# Mutating a minibinder against an ABM domain-containing protein

The binder covered a surface built from both helices and β-strands on its target, an ABM domain-containing protein from a Myxococcales bacterium. The helices contributed arginines, glutamates, alanines and a phenylalanine, while the strands mixed hydrophobic side chains with polar and acidic ones.

Target sequence: MMIVATMKVKRSELEAFRSFEGLAARIMQRHGGALERAVFVDSGEGDWVREVHLVRFDDAAAFERYREDQELKSHAALRERCVLETEVLVGDEVDYYSSSIGSGSGNTAS

Starting sequence of the 83-residue minibinder: GPEVKKISDNKFEFSYTYKGKEYKVIYDAKNKSVKSESGAVASEMALSTALRLEEGKITFEEFVEDLKEILKGLVKEEELEEQ

Co-folded model of the target and the binder:
Amino acid sequence: MMIVATMKVKRSELEAFRSFEGLAARIMQRHGGALERAVFVDSGEGDWVREVHLVRFDDAAAFERYREDQELKSHAALRERCVLETEVLVGDEVDYYSSSIGSGSGNTAS
Amino acid sequence: GPEVKKISDNKFEFSYTYKGKEYKVIYDAKNKSVKSESGAVASEMALSTALRLEEGKITFEEFVEDLKEILKGLVKEEELEEQ
């Protein structure tokens, strides 16, 4: 199960945001998840930047356990302070490009 | 309290207004996406609950109640931060 999260982050809160996301990434790992890739995007415009995160979970139940984690919940207000917008999508990993990227996968789709 | 509005056949808006601040989450069942103007945690919680609804593990009424509780939680945390 792949999750794509796109976040619009206050420039002034970027350090706090990244501290929270480091915590969240550790919490993901104890629930069968991983933050696999994070991309920073700065257009130079306005008081905000973007980050795009690719997150993997074993299944929807693993994601639900992560969501209910009490340590994660105790820091939710910090993230709400840092983030102006979030869009979250559920997707599937593709391997059409795996030979070009040099990545192997045991669960390829046709 | 929290409100639910059907925007279209596959799109629902969940909102909660408290002390002039609006907490809004938009669920799109067709695109399997959640957008939040109030924070990433609400979007992740809403998406997880929406997946349970799509899998038939909860009813629509349970889904609505779960999202209302998520929105109430955001308000409570905002109040603590204001102190």

All structures and effects on binding were computed predictions, not measurements. Each variant was made from the running best and compared with it, and its mutations were carried forward only if it improved on that design.

## E to Q at position 77

Changing E to Q at position 77, in the binder's second helix, was predicted to be advantageous. The starting design could not be placed reliably on the target, whereas the variant took up a defined position, with Q77 resting against target A77.

Glutamine has roughly the shape of glutamate but no charge. With target E80 nearby, the mutation may have relieved repulsion between acidic groups. This variant became the running best.

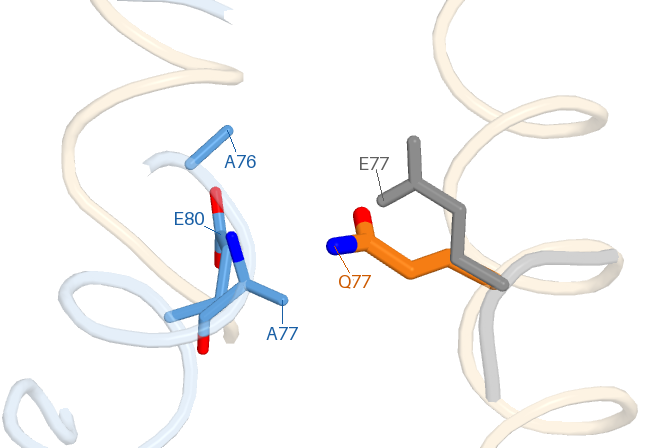
E to Q at position 77 near target A76, A77 and E80, with the old binder laid onto the new pose, the old side chain in gray, the new one in orange and target residues in blue. These views use one predicted model apiece and draw its polar contacts as dashes; only those that persist from model to model count as bonds in the text.

## K to D at position 35 and E to D at position 44

Together, K to D at position 35 and E to D at position 44 were expected to reduce affinity sharply. In the running best, K35 on the binder's fourth strand lay against target E87, and E44 on its first helix formed a salt bridge with target R79. The variant had no dependable binding mode.

Aspartate at position 35 would bring negative charge to an acidic strand, and at position 44 it would shorten the reach toward the arginine. Either change, or both, could have been responsible.

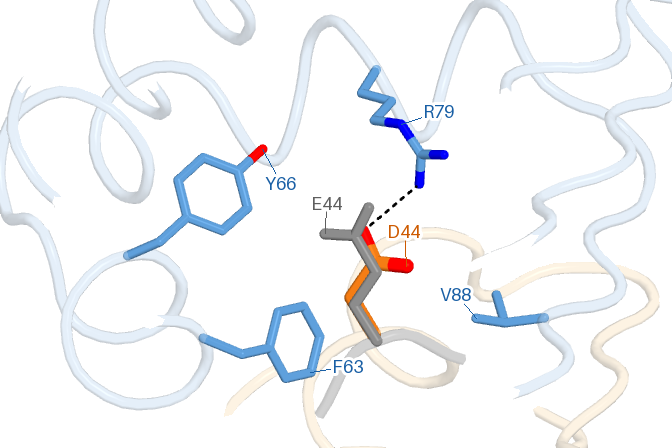
E to D at position 44, shown with target F63, Y66, R79 and V88.

## K to R at position 35

The mutation of K to R at position 35 was predicted to be tolerated, with no clear gain. Where the lysine had leaned on target E87, the arginine only grazed target E85, T86 and E87. Both side chains are long and positive, which probably made them similarly suited to this acidic stretch. The running best kept K35.

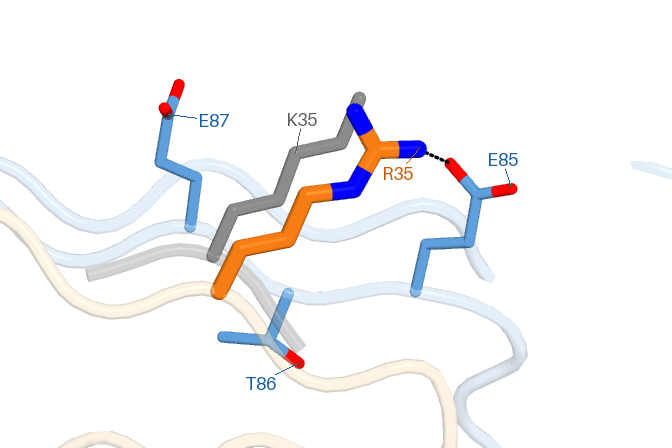
K to R at position 35 beside target E85, T86 and E87.

## S to E at position 36

Expected affinity was essentially unchanged by S to E at position 36, on the fourth strand. Both residues made a backbone-to-backbone hydrogen bond with target T86, an interaction that does not use the side chain.

Elsewhere, binder K21 gained a salt bridge with target E80, binder K35 met target E85, and binder S38 formed a backbone hydrogen bond with target L84. In exchange, binder V41 lost its contact with target A76 and its hydrogen bond to target E80, and binder S43 left target T86. The gains and losses may have cancelled, and the mutation was not kept.

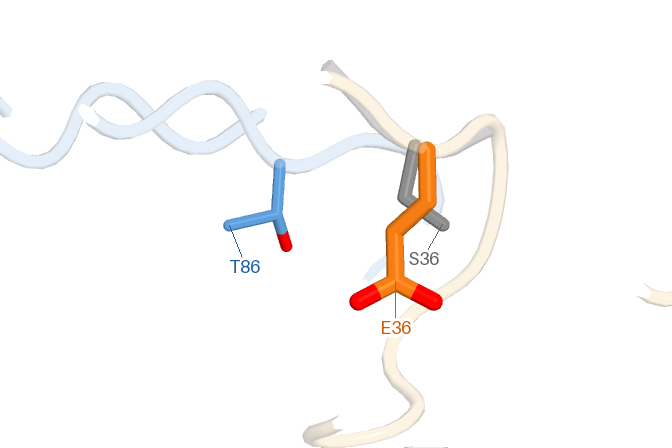
S to E at position 36 alongside target T86.

## E to K at position 44

Reversing a charge with E to K at position 44 was predicted to be severely damaging. Binder E44 had been paired with target R79, and with lysine there, no convincing complex emerged. The likely explanation is that an attraction was replaced by repulsion between two positive side chains. Because this mutation came alone, the effect could be assigned to position 44.

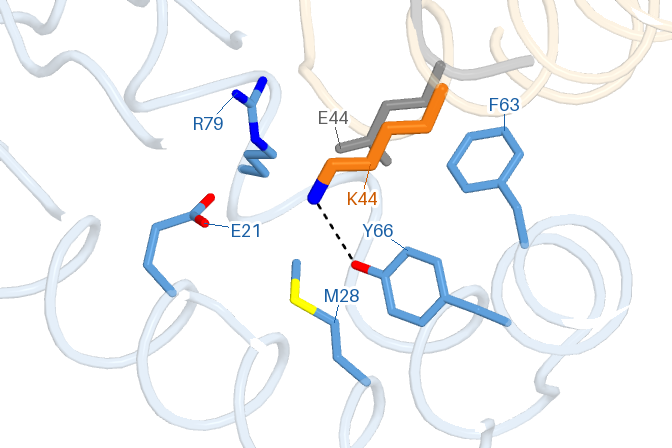
E to K at position 44, drawn with target E21, M28, F63, Y66 and R79.

## R to P at position 52

In the first helix, R to P at position 52 was expected to reduce affinity. Binder R52 had made only glancing contact with target E64, yet the variant's placement became uncertain. Proline lacks the amide hydrogen needed for helical hydrogen bonding, so distortion of the helix may have mattered more than the lost contact.

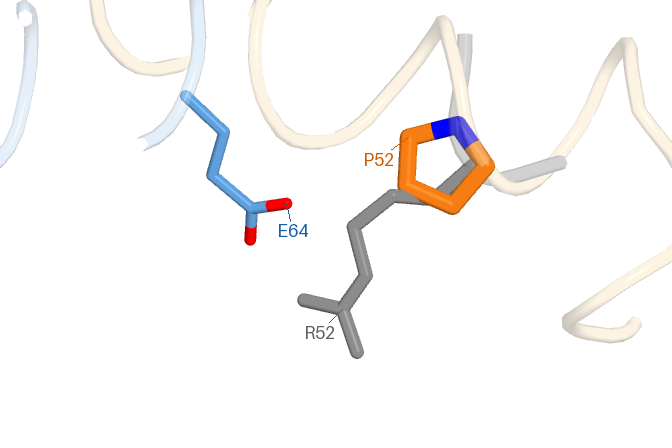
R to P at position 52 near target E64.

## L to H at position 74

A damaging effect was predicted for L to H at position 74, in the second helix. The leucine had merely brushed target E80, and the histidine variant could not be positioned with confidence. So marginal a contact did not explain the result. The more polar ring may instead have disturbed the binder's own packing.

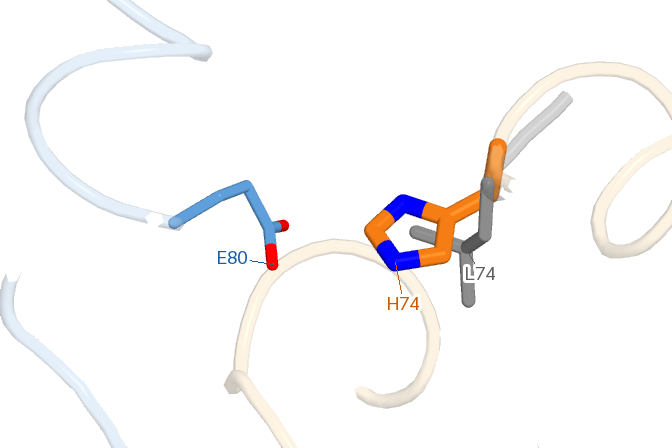
L to H at position 74 near target E80, with the variant laid onto the earlier design's pose.

## L to F at position 51

Mutating L to F at position 51 was expected to reduce affinity. From the first helix, L51 had nestled against a hydrophobic patch formed by target M1, A60, F63 and V90. With phenylalanine, the binder had no well-defined place on the target. Hydrophobic character was preserved, which suggests that the larger, flat ring fitted less well than the branched leucine.

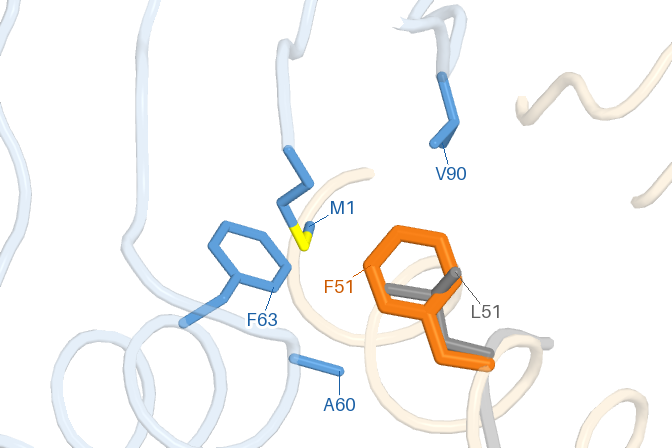
L to F at position 51 among target M1, A60, F63 and V90.

## K to A at position 35 and V to L at position 41

The combination of K to A at position 35 and V to L at position 41 was predicted to be damaging. Binder K35 had contacted target E87. Binder V41, early in the first helix, had touched target A76, R79 and E80, with a hydrogen bond from its backbone to E80. The variant gave no trustworthy arrangement of the two proteins.

Alanine removed a positive charge beside the acidic strand, and leucine may have crowded the target helix, but the two effects could not be separated.

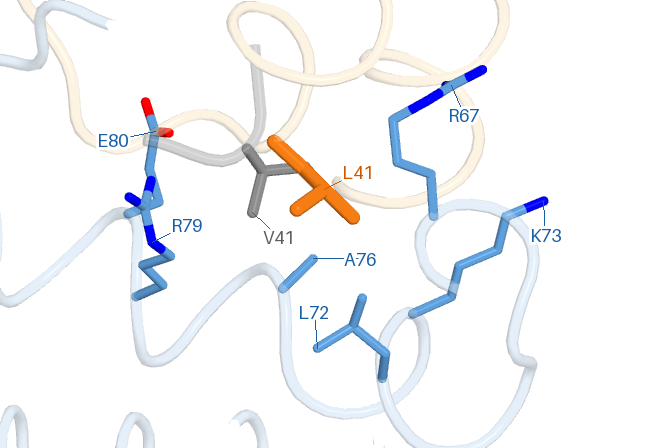
V to L at position 41, with nearby target residues including A76, R79 and E80.

## V to A at position 41

On its own, V to A at position 41 was predicted to be tolerated, leaving the design about level with the running best. Alanine gave up the contacts with target A76 and R79, but still touched target E80 and retained the backbone hydrogen bond to it. The backbone interaction therefore seemed to matter more than the bulk of the valine. With no clear gain, V41 stayed.

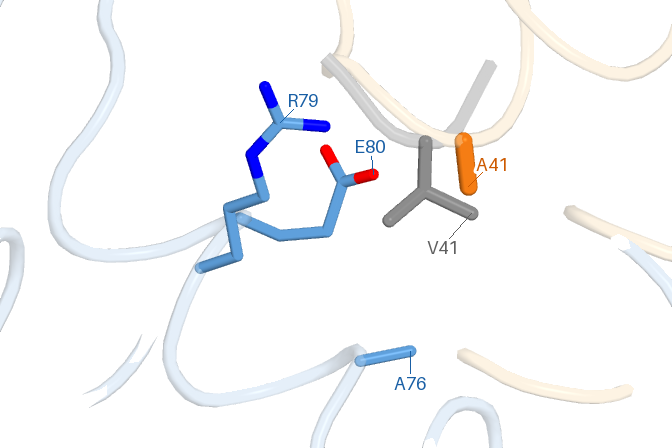
V to A at position 41 facing target A76, R79 and E80.

## K to E at position 32

The mutation of K to E at position 32, on the fourth strand, was expected to reduce affinity. The backbone of K32 had been hydrogen-bonded to that of target V90, but the variant's binding mode was unresolved.

Glutamate can make the same backbone bond, so that contact alone did not account for the loss. One possibility is that added negative charge was unfavorable along a target strand already rich in acidic residues.

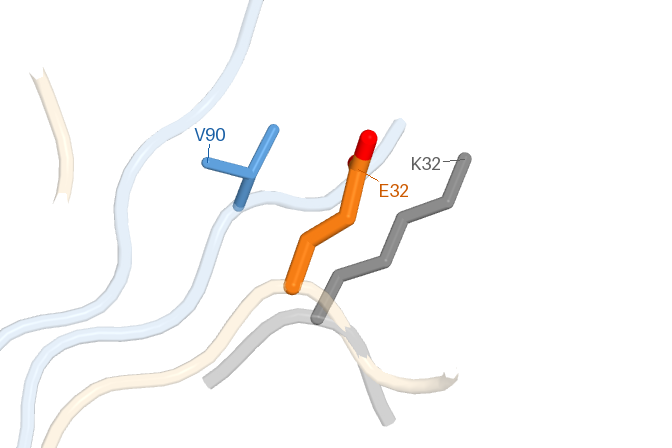
K to E at position 32 next to target V90.

## M to D at position 45

Changing M to D at position 45, in the first helix, was expected to enhance affinity. Methionine had scarcely reached target R67, whereas aspartate formed a salt bridge with it. A hydrophobic side chain with little role at the interface had given way to a complementary charge, which plausibly explains the gain. D45 joined Q77 in the running best.

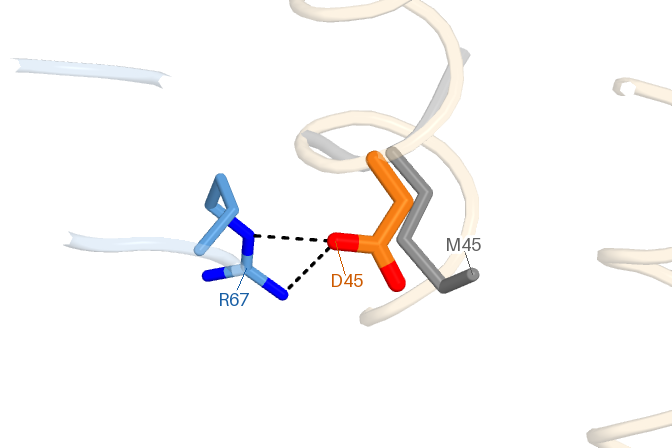
M to D at position 45, shown with target R67.

## E to W at position 44

The mutation of E to W at position 44 was predicted to be tolerated, with little net effect. In the running best, E44 now lay against target R67 and formed salt bridges with both R67 and R79. Tryptophan lost those bridges but spread across target I3, A5, F63, R67, R79 and V88. Meanwhile, binder L51 lost touch with target V90.

The broad ring apparently recovered through packing about as much as was lost in charge pairing. A negative charge was thus not essential here, at least with D45 present. The running best retained E44.

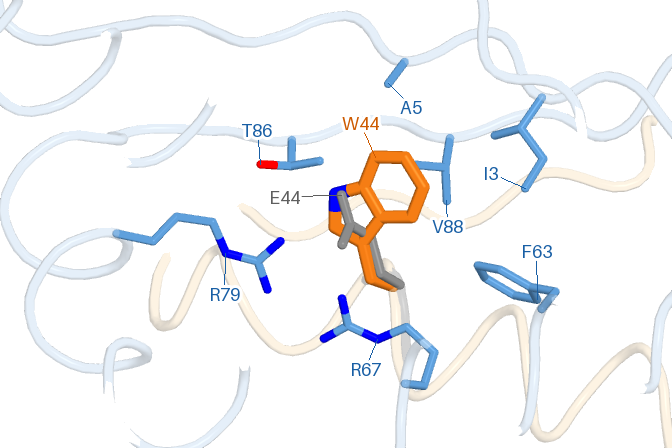
E to W at position 44 amid target I3, A5, F63, R67, R79, T86 and V88.

## A to V at position 42

Mutating A to V at position 42, in the first helix, was predicted to be damaging. Alanine had lightly touched target E80, while valine made no persistent contact with the target, and binder Q77 parted from target A77. Valine is bulkier and, being β-branched, less suited to helices, so it may have shifted the binder's helices relative to one another.

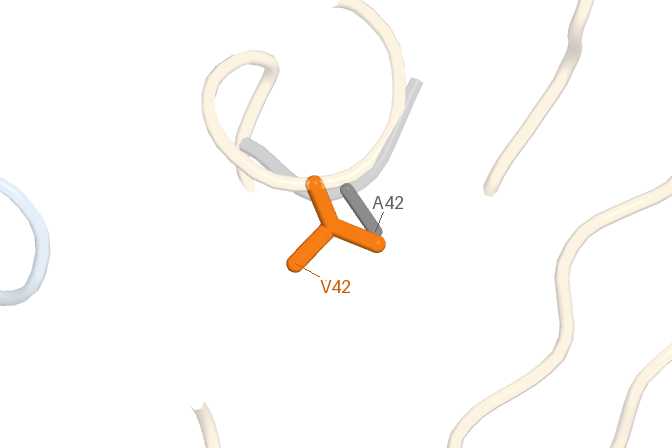
A to V at position 42, with no target residue close enough to be drawn.

## K to R at position 32

The conservative mutation of K to R at position 32 was predicted to be advantageous. Arginine preserved the backbone hydrogen bond with target V90 and also settled against that residue. Since the charge was unchanged, the added packing was the likeliest source of the gain. Taken with the earlier glutamate variant, this suggested a preference for a long, positive side chain. R32 was carried forward.

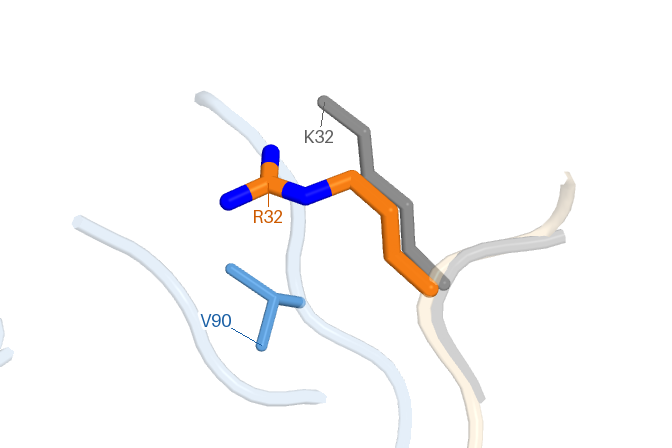
K to R at position 32 beside target V90.

## L to Y at position 51

Changing L to Y at position 51 was expected to reduce affinity greatly. Tyrosine still met target M1, A60 and V90, but lacked the leucine's contact with target F63. Farther away, binder V41 no longer rested against target E80.

Both aromatic residues tried at this position fared worse than leucine, pointing to a limit on size or shape. Tyrosine may have paid a further price for bringing a hydroxyl group into nonpolar surroundings.

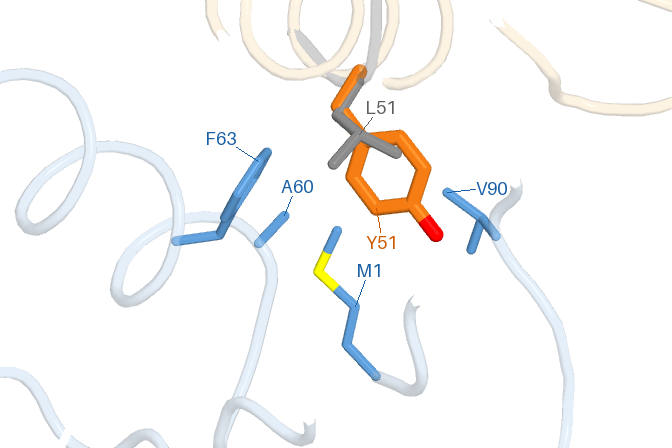
L to Y at position 51, drawn with target M1, A60, F63 and V90.

## S to A at positions 36 and 43

The paired mutations of S to A at position 36 and S to A at position 43 were expected to enhance affinity. Their own contacts were unchanged: binder A36 kept the backbone hydrogen bond with target T86, and binder A43 sat against the same threonine. Nearby, binder K35 gained packing and a salt bridge with target E85, and binder V41 gained contact with target R79, although binder Q77 lost its contact with target A77.

Alanine favors helices more than serine does and is easier to bury, so the pair may have helped the strand and helix seat against the target. Neither mutation could be credited alone, and both entered the running best.

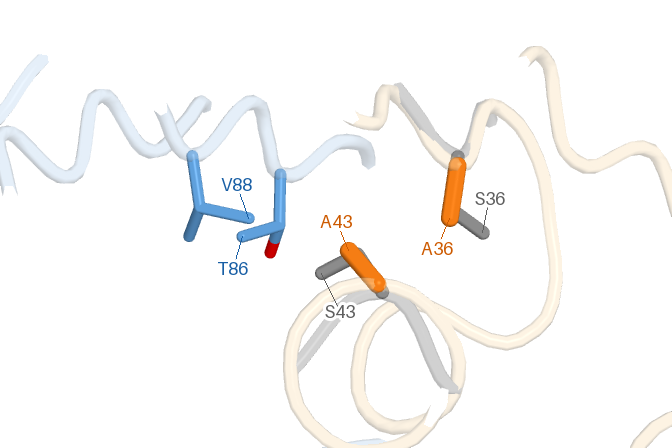
S to A at positions 36 and 43 near target T86 and V88.

## K to I at position 35 and L to A at position 47

Combining K to I at position 35 with L to A at position 47 was predicted to be highly damaging. Isoleucine still touched target E85 and E87 but could not form the salt bridge with E85. In the first helix, L47 had reached target I3, F63, V88 and V90, whereas alanine reached only V88.

The variant lost a charge pair and probably left a gap in the hydrophobic center of the interface. How much each mutation cost remained unknown, and neither was kept.

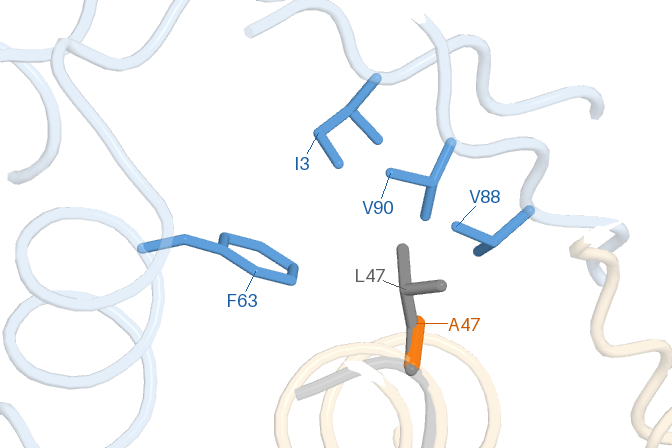
L to A at position 47 opposite target I3, F63, V88 and V90.

## The final design

The best design overall carried E to Q at position 77, M to D at position 45, K to R at position 32, and S to A at positions 36 and 43. Together these mutations were expected to enhance affinity greatly over the start, and the interface was modelled with confidence.

Final sequence: GPEVKKISDNKFEFSYTYKGKEYKVIYDAKNRSVKAESGAVAAEDALSTALRLEEGKITFEEFVEDLKEILKGLVKQEELEEQ

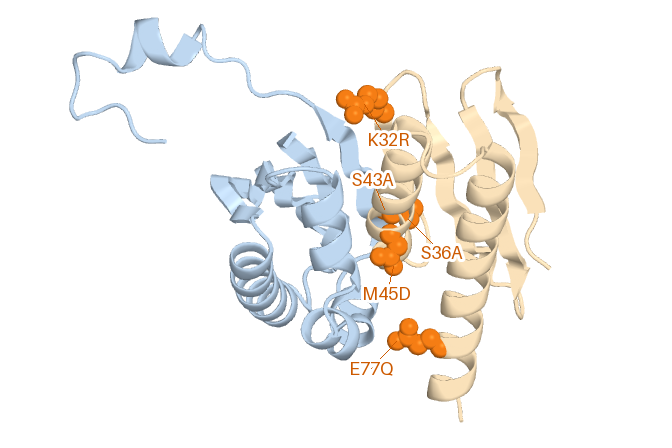
The whole final complex, with the target in pale blue, the binder in pale orange and the side chains that differ from the start as orange spheres.

## What this target wants from a binder

The predictions favored a binder that paired one strand with the target's strand and laid a helix beside it. Binder positions 32, 34 and 36 made backbone hydrogen bonds with target V90, V88 and T86, respectively. Long, positive side chains suited this strand: arginine at position 32, and lysine or arginine at position 35 near target E85 and E87. Position 36 was more permissive.

On the helix, the predictions favored leucine at position 51, against target M1, A60 and V90, and probably at position 47, against target I3, F63, V88 and V90. Small residues suited the start of the helix, where the backbone of positions 39 to 41 bonded to target E80. Valine or alanine served at position 41, and the best design had alanines at 42 and 43.

Complementary charges bordered this hydrophobic center. Binder E44 and D45 paired with target R67, E44 also with target R79, and binder R52 with target E64. Tryptophan was a comparable alternative at position 44, and neutral glutamine was preferred to glutamate at position 77.

The predictions argued against lysine at binder position 44, glutamate at 32, aromatic rings at 51, valine at 42, proline at 52 and histidine at 74. Removing the positive charge at 35, enlarging 41, or shortening 44 or 47 also looked risky, although those changes were only tested in pairs.